# Changing a minibinder against a putative pre-16S rRNA nuclease

The target was a putative pre-16S rRNA nuclease from the Parcubacteria group.

Target sequence: MNYLGIDYGEKRIGLAKGDDRLKIATPFKTIINGPGLLNELADIVKTEVVEKIIVGVPVSFDGRKNDFADKITEFAEDVEARTDIPVEVVNEIFSSKMAAENSQKIDESSAALILQTYLDRLY

Starting binder: NILDRIAIYFLEKFYELMAEGGDASELLEIARAQYEHFSGNSELSEPVLKAFEELIEILEKREKQ

Co-folded model of the target and the binder:
Amino acid sequence: MNYLGIDYGEKRIGLAKGDDRLKIATPFKTIINGPGLLNELADIVKTEVVEKIIVGVPVSFDGRKNDFADKITEFAEDVEARTDIPVEVVNEIFSSKMAAENSQKIDESSAALILQTYLDRLY
Amino acid sequence: NILDRIAIYFLEKFYELMAEGGDASELLEIARAQYEHFSGNSELSEPVLKAFEELIEILEKREKQ
């Protein structure tokens, strides 16, 4: 099964690829969070033969709603509707939002860690 | 440094997969792709970058027997 990992950001989306046979994720690319995002993701899903999408969400304290987490949940629903690919939202181990400096390399690496953590749970 | 932490996590994963009998040729292909990604960023610390280079050398030797 081919997986796509996503680190959703307001400006940039980090992507990583992996599969359940080798169970190791790799940073893939960064795309812009803009009007064409869902169409670009649909193209990537077809090109890379993605069968499941994993989206990371920051852990919130006290179980209170996080406005950004709501945005991520809505994004995940939109992606599933557009691509017809199952999307699962998972808690992030370490939030890239707390980094002092973000870059395309960090976005892609964070997406790889998100996906890797999910793959590790599949054992 | 967040990139260091991520790269170290993957280094540990490669060594775990090698110990579990993972195919050296397949692991090497992925390790090279990750190395190219990490080495293109000046924010990764030199000790972590060298650890990745050592992993690749080990995989290369294992692939050749």

None of these binders was made or assayed, so all structures and binding outcomes here are predictions.

## Round 1: L3F+F14Y

Predicted affinity fell with L3F+F14Y. In the binder's first helix, Leu3 had rested against target Ile106 and Phe14 against target Ile24. Extra bulk or an added hydroxyl may have suited these nonpolar contacts poorly, but the variant could not be placed reliably on the target. The starting design remained the parent sequence.

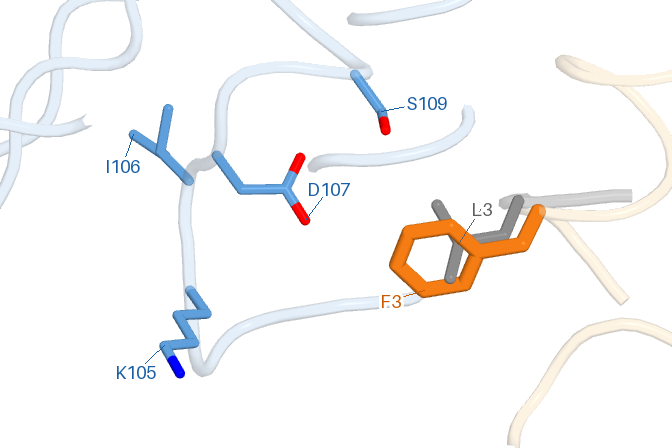
L3F near target Lys105, Ile106 and Ser109, with the old side chain gray, the new one orange and target residues blue. Throughout, dashed lines are the polar contacts of just the one model drawn; a bond that most other predictions lack is treated as absent in the text.

## Round 2: L17A+H37F

L17A+H37F ranked about level with the parent sequence and was not kept. Shortening binder Leu17 left it only grazing target Leu22 and Ile24. In the second helix, binder Phe37 preserved histidine's packing against target Pro27, Lys105 and Glu108 but gave up its side-chain hydrogen bonds, suggesting that the ring mattered more than its polarity.

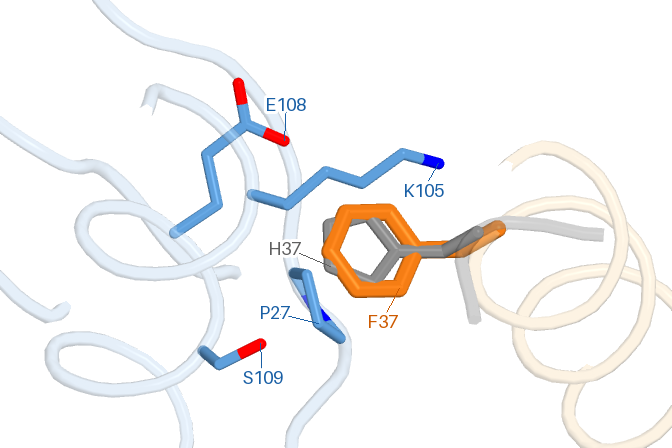
H37F beside target Pro27, Lys105, Glu108 and Ser109.

## Round 3: Y9W+G40N

The calculation disfavored Y9W+G40N, and both changes were dropped. Binder Tyr9 had lain against target Leu113 and Gln116 and hydrogen-bonded to Asp120, while binder Gly40, at the end of the second helix, had skimmed target Lys105. Either larger replacement might have been hard to accommodate, but no dependable model of the complex emerged to show this.

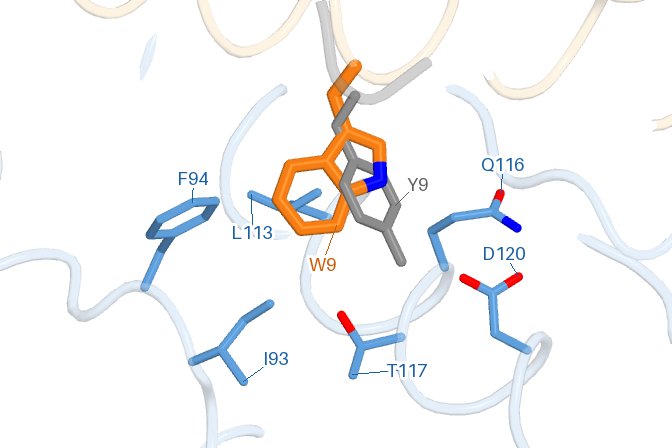
Y9W near target Phe94, Leu113, Gln116 and Asp120.

## Round 4: F10N+N41G

F10N+N41G ranked far worse and was discarded. Binder Phe10 had nestled among target Ile24, Ala25, Ala112, Leu113 and Gln116, and binder loop residue Asn41 had touched target Lys105. The variant's placement was uncertain. A small polar amide was plausibly a poor substitute for phenylalanine in such nonpolar surroundings, although a more flexible loop could also have contributed.

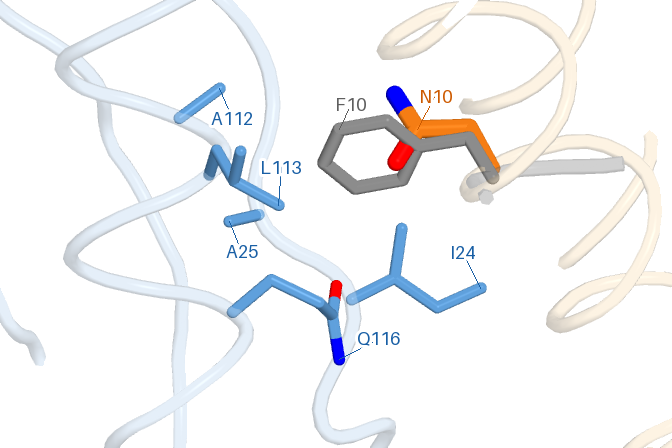
F10N among target Ile24, Ala25, Ala112, Leu113 and Gln116.

## Round 5: L17A+G22K

L17A+G22K was predicted to boost binding and became the parent sequence. Gly22, in the binder's first loop, had made no lasting contact. Lysine there lay along target Leu22 and hydrogen-bonded to its backbone, a natural job for a long carbon chain tipped with an amine.

Binder Ala17 scarcely reached target Ile24, which also lost its contacts with binder Phe10 and Ile30. Since L17A had been part of a neutral pair in round 2, the lysine was the likelier source of the gain.

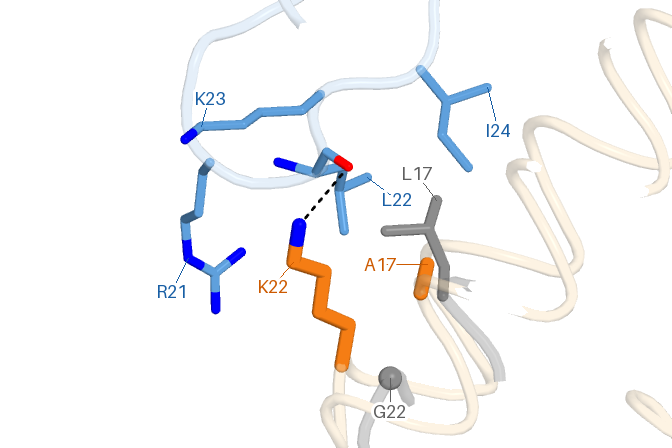
G22K and L17A beside target Arg21, Leu22, Lys23 and Ile24.

## Round 6: Q34H+H37F

Predicted affinity rose with Q34H+H37F, and both second-helix changes were carried forward. Binder His34 kept glutamine's hydrogen bond to the backbone of target Ala25 and added one to Thr26. Binder Phe37 again retained the packing of histidine without its side-chain hydrogen bonds. Elsewhere, binder Ile30 regained target Ile24, and binder Ile6 met target Met98. His34 may have supplied the benefit, but it was not tested alone.

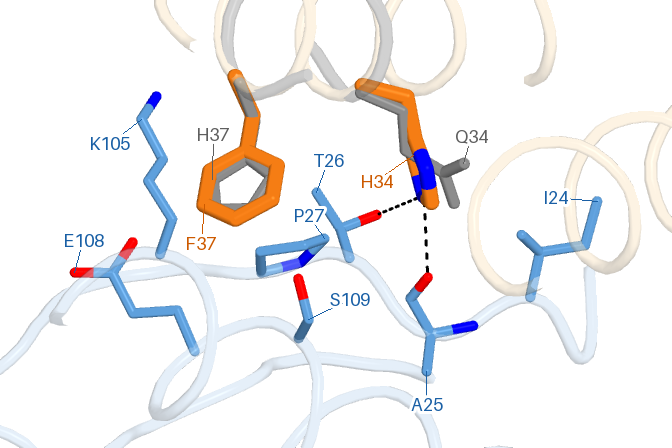
H37F and Q34H near target Ala25, Thr26, Pro27, Lys105 and Glu108.

## Round 7: I2R+F10L

I2R+F10L left predicted affinity essentially unchanged, so the parent sequence stood. Binder Ile2 had only brushed target Met98 and Ile106, whereas arginine hydrogen-bonded to target Ser110. Binder Leu10 kept target Gln116 but lost the larger ring's contacts with Ala25, Ala112 and Leu113. Gains and losses may have cancelled, or each may have mattered little.

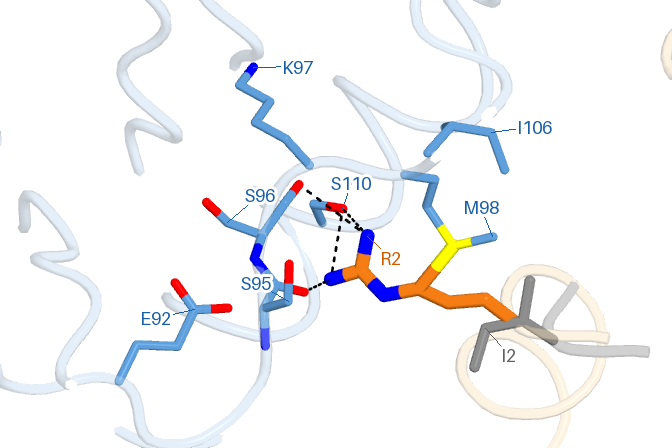
I2R near target Met98, Ile106 and Ser110.

## Round 8: F10L+N41K

F10L+N41K was favored by the calculation and became the parent sequence. Binder Leu10 sat against target Pro27 and Gln116, giving up Ala25, Ala112 and Leu113. Binder Lys41 exchanged asparagine's contact with target Lys105 for a glancing approach to Glu108. Binder His34 also lost its hydrogen bond to target Thr26, and binder Phe37 parted from target Lys105.

These contacts did not explain the gain. Attraction between the new lysine and the target glutamate was one possibility, though no salt bridge appeared.

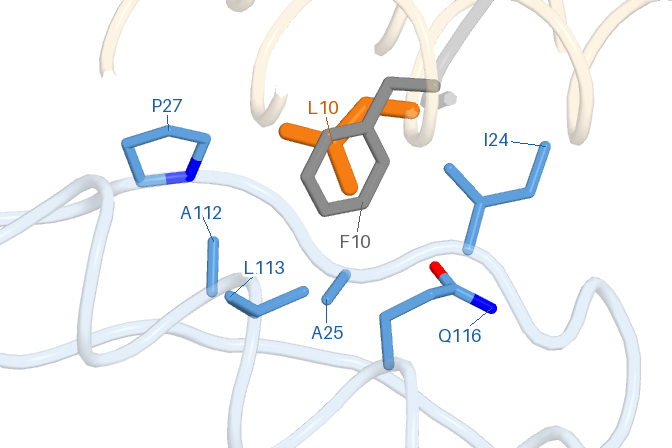
F10L among target Ala25, Pro27, Ala112, Leu113 and Gln116.

## Round 9: I2R+Y9F

The ranking hardly moved with I2R+Y9F, and neither change was adopted. Binder Arg2 traded packing on target Ile106 for a hydrogen bond to Ser110. Binder Phe9 still covered target Leu113 and Gln116 but had no hydroxyl to offer Asp120, which suggested that this hydrogen bond was dispensable.

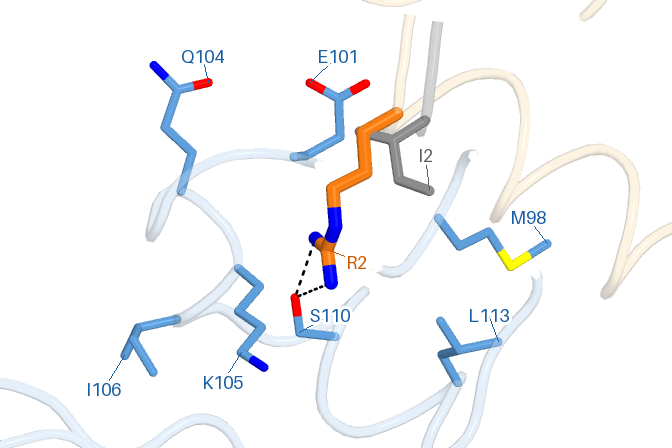
I2R beside target Ile106, Ser110 and Leu113.

## Round 10: I2L+K13N

I2L+K13N was predicted to diminish binding and was set aside. In the first helix, binder Lys13 had leaned on target Ile24 and Gln116 and formed a salt bridge with Asp120. The shorter, neutral asparagine reached only Gln116, and its hydrogen bond there probably did not repay the lost charge pair. Binder Leu2 touched target Met98 in place of Ile106, and binder Lys22 lost its hydrogen bond to target Leu22.

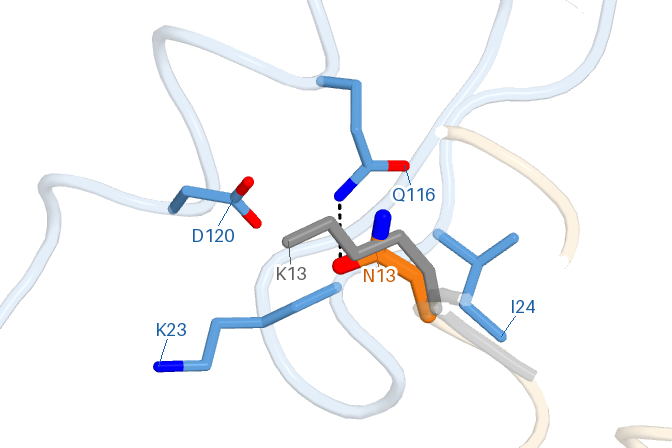
K13N near target Ile24, Gln116 and Asp120.

## Round 11: I2T+K13L

Predicted affinity fell sharply with I2T+K13L, which was rejected. Binder Leu13 preserved the packing on target Ile24 and Gln116 but could not pair with Asp120. Binder Thr2 left target Ile106 for Met98 and Asn102, and binder Leu10 lost target Gln116. Both replacements of Lys13 thus pointed to the value of its salt bridge, although each came with a change at position 2.

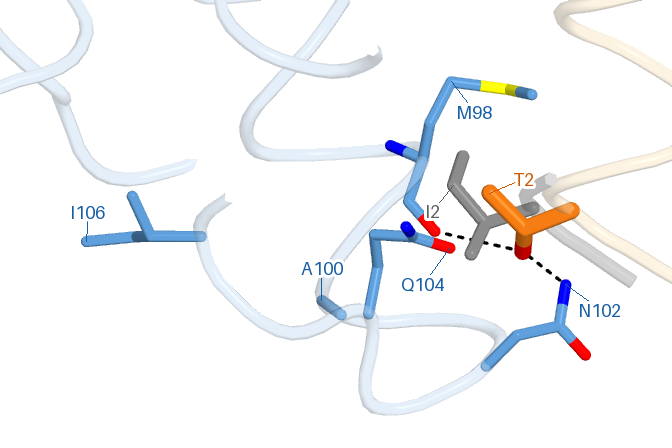
I2T near target Met98, Asn102 and Ile106.

## Round 12: L3K+I6N

The calculation strongly disfavored L3K+I6N, leaving the parent sequence in place. Binder Leu3 had only skimmed target Ser109, while binder Ile6 had pressed against target Ser109 and Leu113. No trustworthy bound arrangement was found. Placing polar groups on this hydrophobic stretch of the first helix was a plausible cause, particularly at the more engaged position 6.

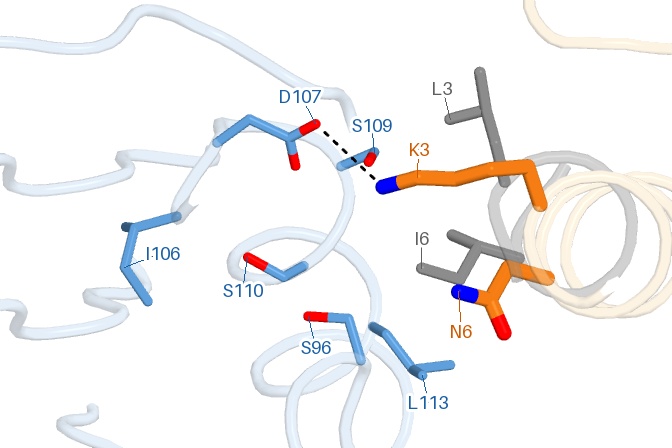
I6N and L3K beside target Ile106, Ser109 and Leu113.

## Round 13: A33I+K50E

A33I+K50E made no appreciable difference to predicted binding and was not retained. Binder Ile33 rested on target Thr26, which alanine had hardly reached, while position 50 in the third helix made no stable contact with either charge. The added packing may have been offset, since binder Leu10 lost target Pro27 and binder Lys22 lost its hydrogen bond to target Leu22.

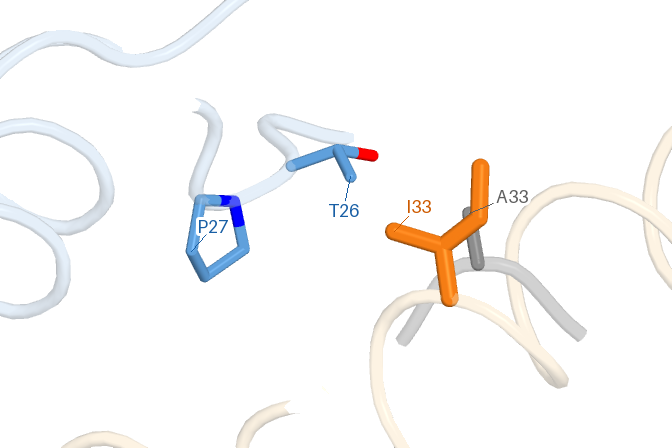
A33I beside target Thr26 and Pro27.

## Round 14: F37Y+K41P

With F37Y+K41P the design ranked far worse, and the pair was dropped. Binder Tyr37 kept the packing on target Pro27 and Glu108 and added hydrogen bonds to Glu108 and the Lys105 backbone. Binder Pro41 merely grazed target Lys105, while binder Leu10 and Ile30 lost target Pro27 and Ile24, respectively. Proline removed a positive charge and restricted the loop's backbone, either of which might have outweighed the new bonds.

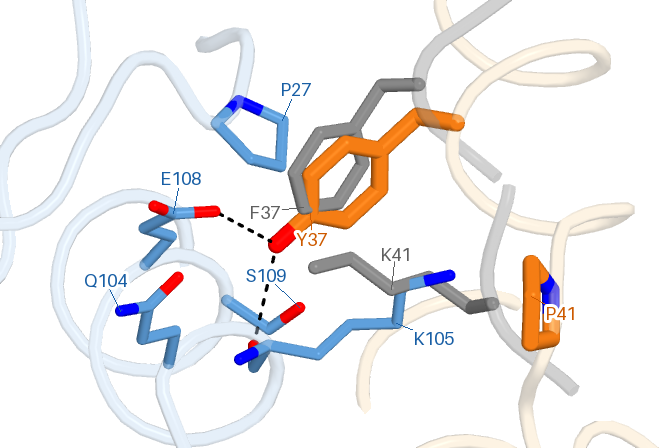
F37Y and K41P near target Pro27, Lys105 and Glu108.

## Round 15: L3N+F14K

L3N+F14K was predicted to diminish binding greatly and was discarded. Binder Asn3 gained packing and hydrogen-bonded to the backbone of target Gln104 and Ile106, and binder Arg5 formed a salt bridge with target Glu101. Binder Lys14 still touched target Ile24, so the contacts alone did not account for the loss. Replacing an aromatic ring with a charged group beside that isoleucine may have been costly, because charges prefer to stay hydrated.

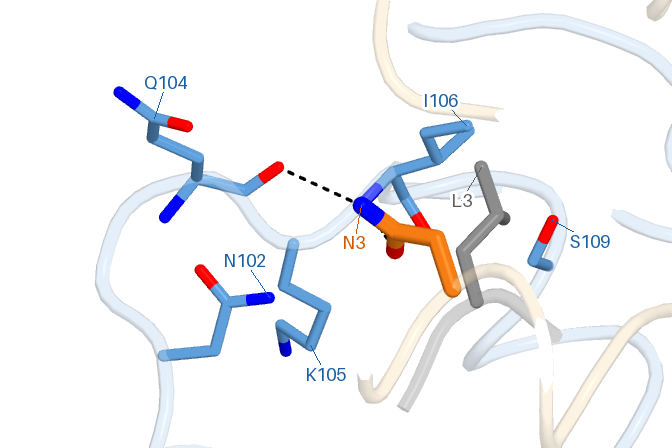
L3N beside target Gln104, Lys105, Ile106 and Ser109.

## Round 16: Y9F+F37H

Predicted affinity held steady with Y9F+F37H, and the parent sequence was kept. Binder Phe9 again maintained its packing without the hydrogen bond to target Asp120. Binder His37 stayed on target Pro27 and Glu108 and bonded to Ser109, while binder Lys41 formed a salt bridge with target Glu108. Both changed positions appeared to accept a ring with or without a polar group.

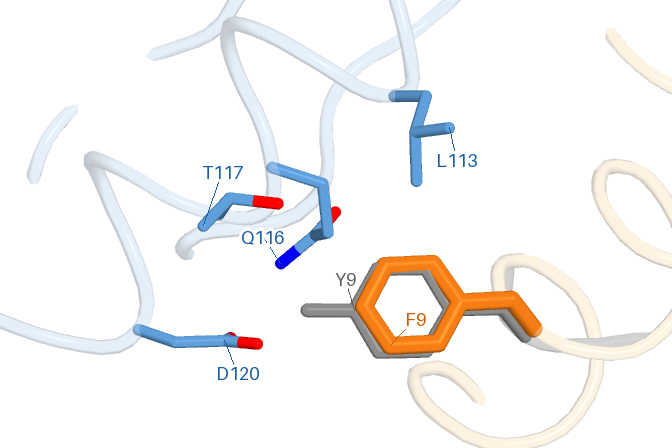
Y9F near target Leu113, Gln116, Thr117 and Asp120.

## Round 17: F14W+K22I

F14W+K22I was heavily disfavored by the calculation and went no further. In the parent sequence, binder Lys22 hydrogen-bonded to the backbone of target Arg21 and Leu22, which an isoleucine side chain cannot do. Tryptophan may also have crowded the spot where binder Phe14 met target Ile24. The modelled complex was too uncertain to check either idea.

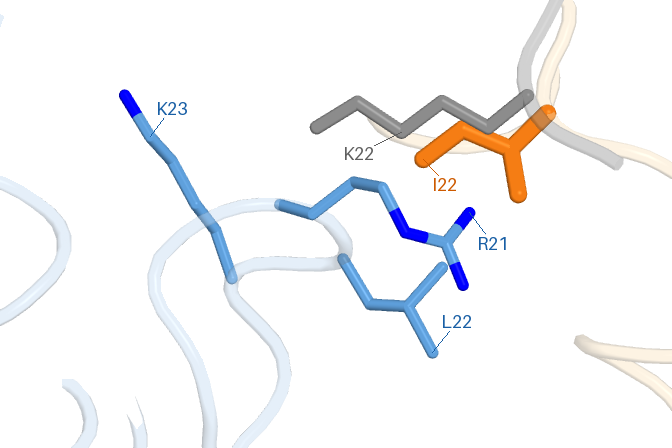
K22I beside target Arg21, Leu22 and Lys23.

## Round 18: K22R+E26Q

K22R+E26Q ranked worse and was not carried forward. Binder Arg22 kept the hydrogen bond to target Leu22, lost the one to Arg21 and came close to the positively charged target Lys23. In the second helix, binder Gln26 replaced glutamate's salt bridge to target Arg21 with a hydrogen bond. Both changes probably weakened the charge match with this basic target loop.

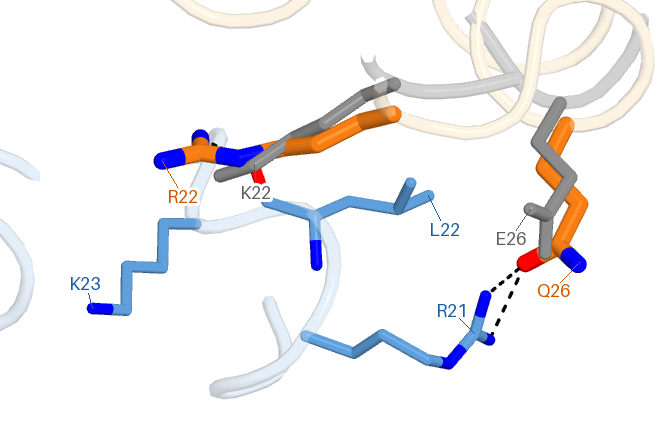
K22R and E26Q near target Arg21, Leu22 and Lys23.

## Round 19: L3M+F37Y

The calculation was indifferent to L3M+F37Y, so the parent sequence stayed. Binder Met3, like leucine, scarcely met target Ser109. Binder Tyr37 remained on target Pro27 and Glu108 and added hydrogen bonds to Glu108 and the Ser109 backbone, to no evident benefit. Tolerance of tyrosine here made K41P the likelier cause of the fall in round 14.

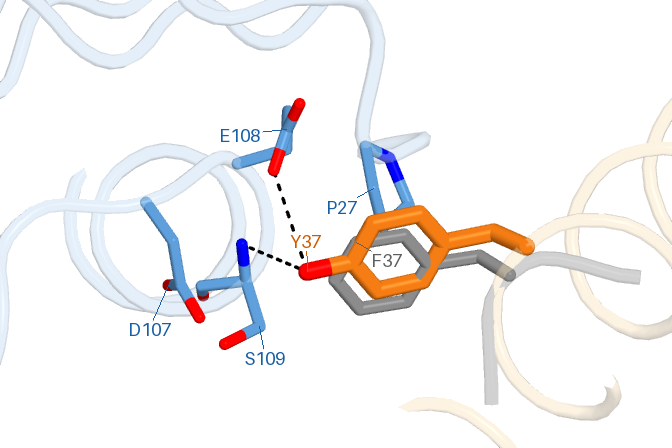
F37Y beside target Pro27, Glu108 and Ser109.

## The best design and what the predictions favored

The best design came from round 8. It carried F10L+L17A+G22K+Q34H+H37F+N41K, ranked far better than the start and had a confidently predicted interface.

Final binder: NILDRIAIYLLEKFYEAMAEGKDASELLEIARAHYEFFSGKSELSEPVLKAFEELIEILEKREKQ

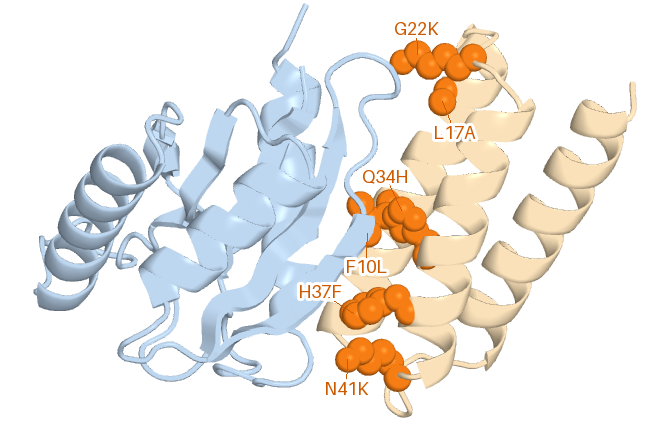
The whole final complex, with the target pale blue, the binder pale orange and side chains that differ from the start shown as orange spheres.

Because changes came in pairs, the preferences of single positions remain inferences. Along the binder's first helix, the predictions favored a nonpolar face: Ile2 on target Ile106, Ile6 on target Ser109 and Leu113, tyrosine or phenylalanine at position 9 on target Leu113 and Gln116, Leu10 on target Pro27 and Gln116, and Phe14 on target Ile24. The binder's second helix extended this surface with Ile30 on target Ile24 and a ring at position 37 over target Pro27 and Glu108, where phenylalanine, histidine and tyrosine all served.

Around that face, the predictions favored well-matched polar groups. Binder Lys13 paired with target Asp120 and binder Glu26 with target Arg21. Binder Lys22 hydrogen-bonded to the target backbone at Arg21 and Leu22, and binder His34 did so at target Ala25.

The calculation disfavored binders with asparagine at position 6 or 10, tryptophan at 9, proline at 41, a neutral residue at 13 or 26, or any tested replacement of Phe14 or Lys22. Extra hydrogen bonds did not reliably raise predicted affinity, and keeping the nonpolar face and its flanking charge pairs appeared to matter more.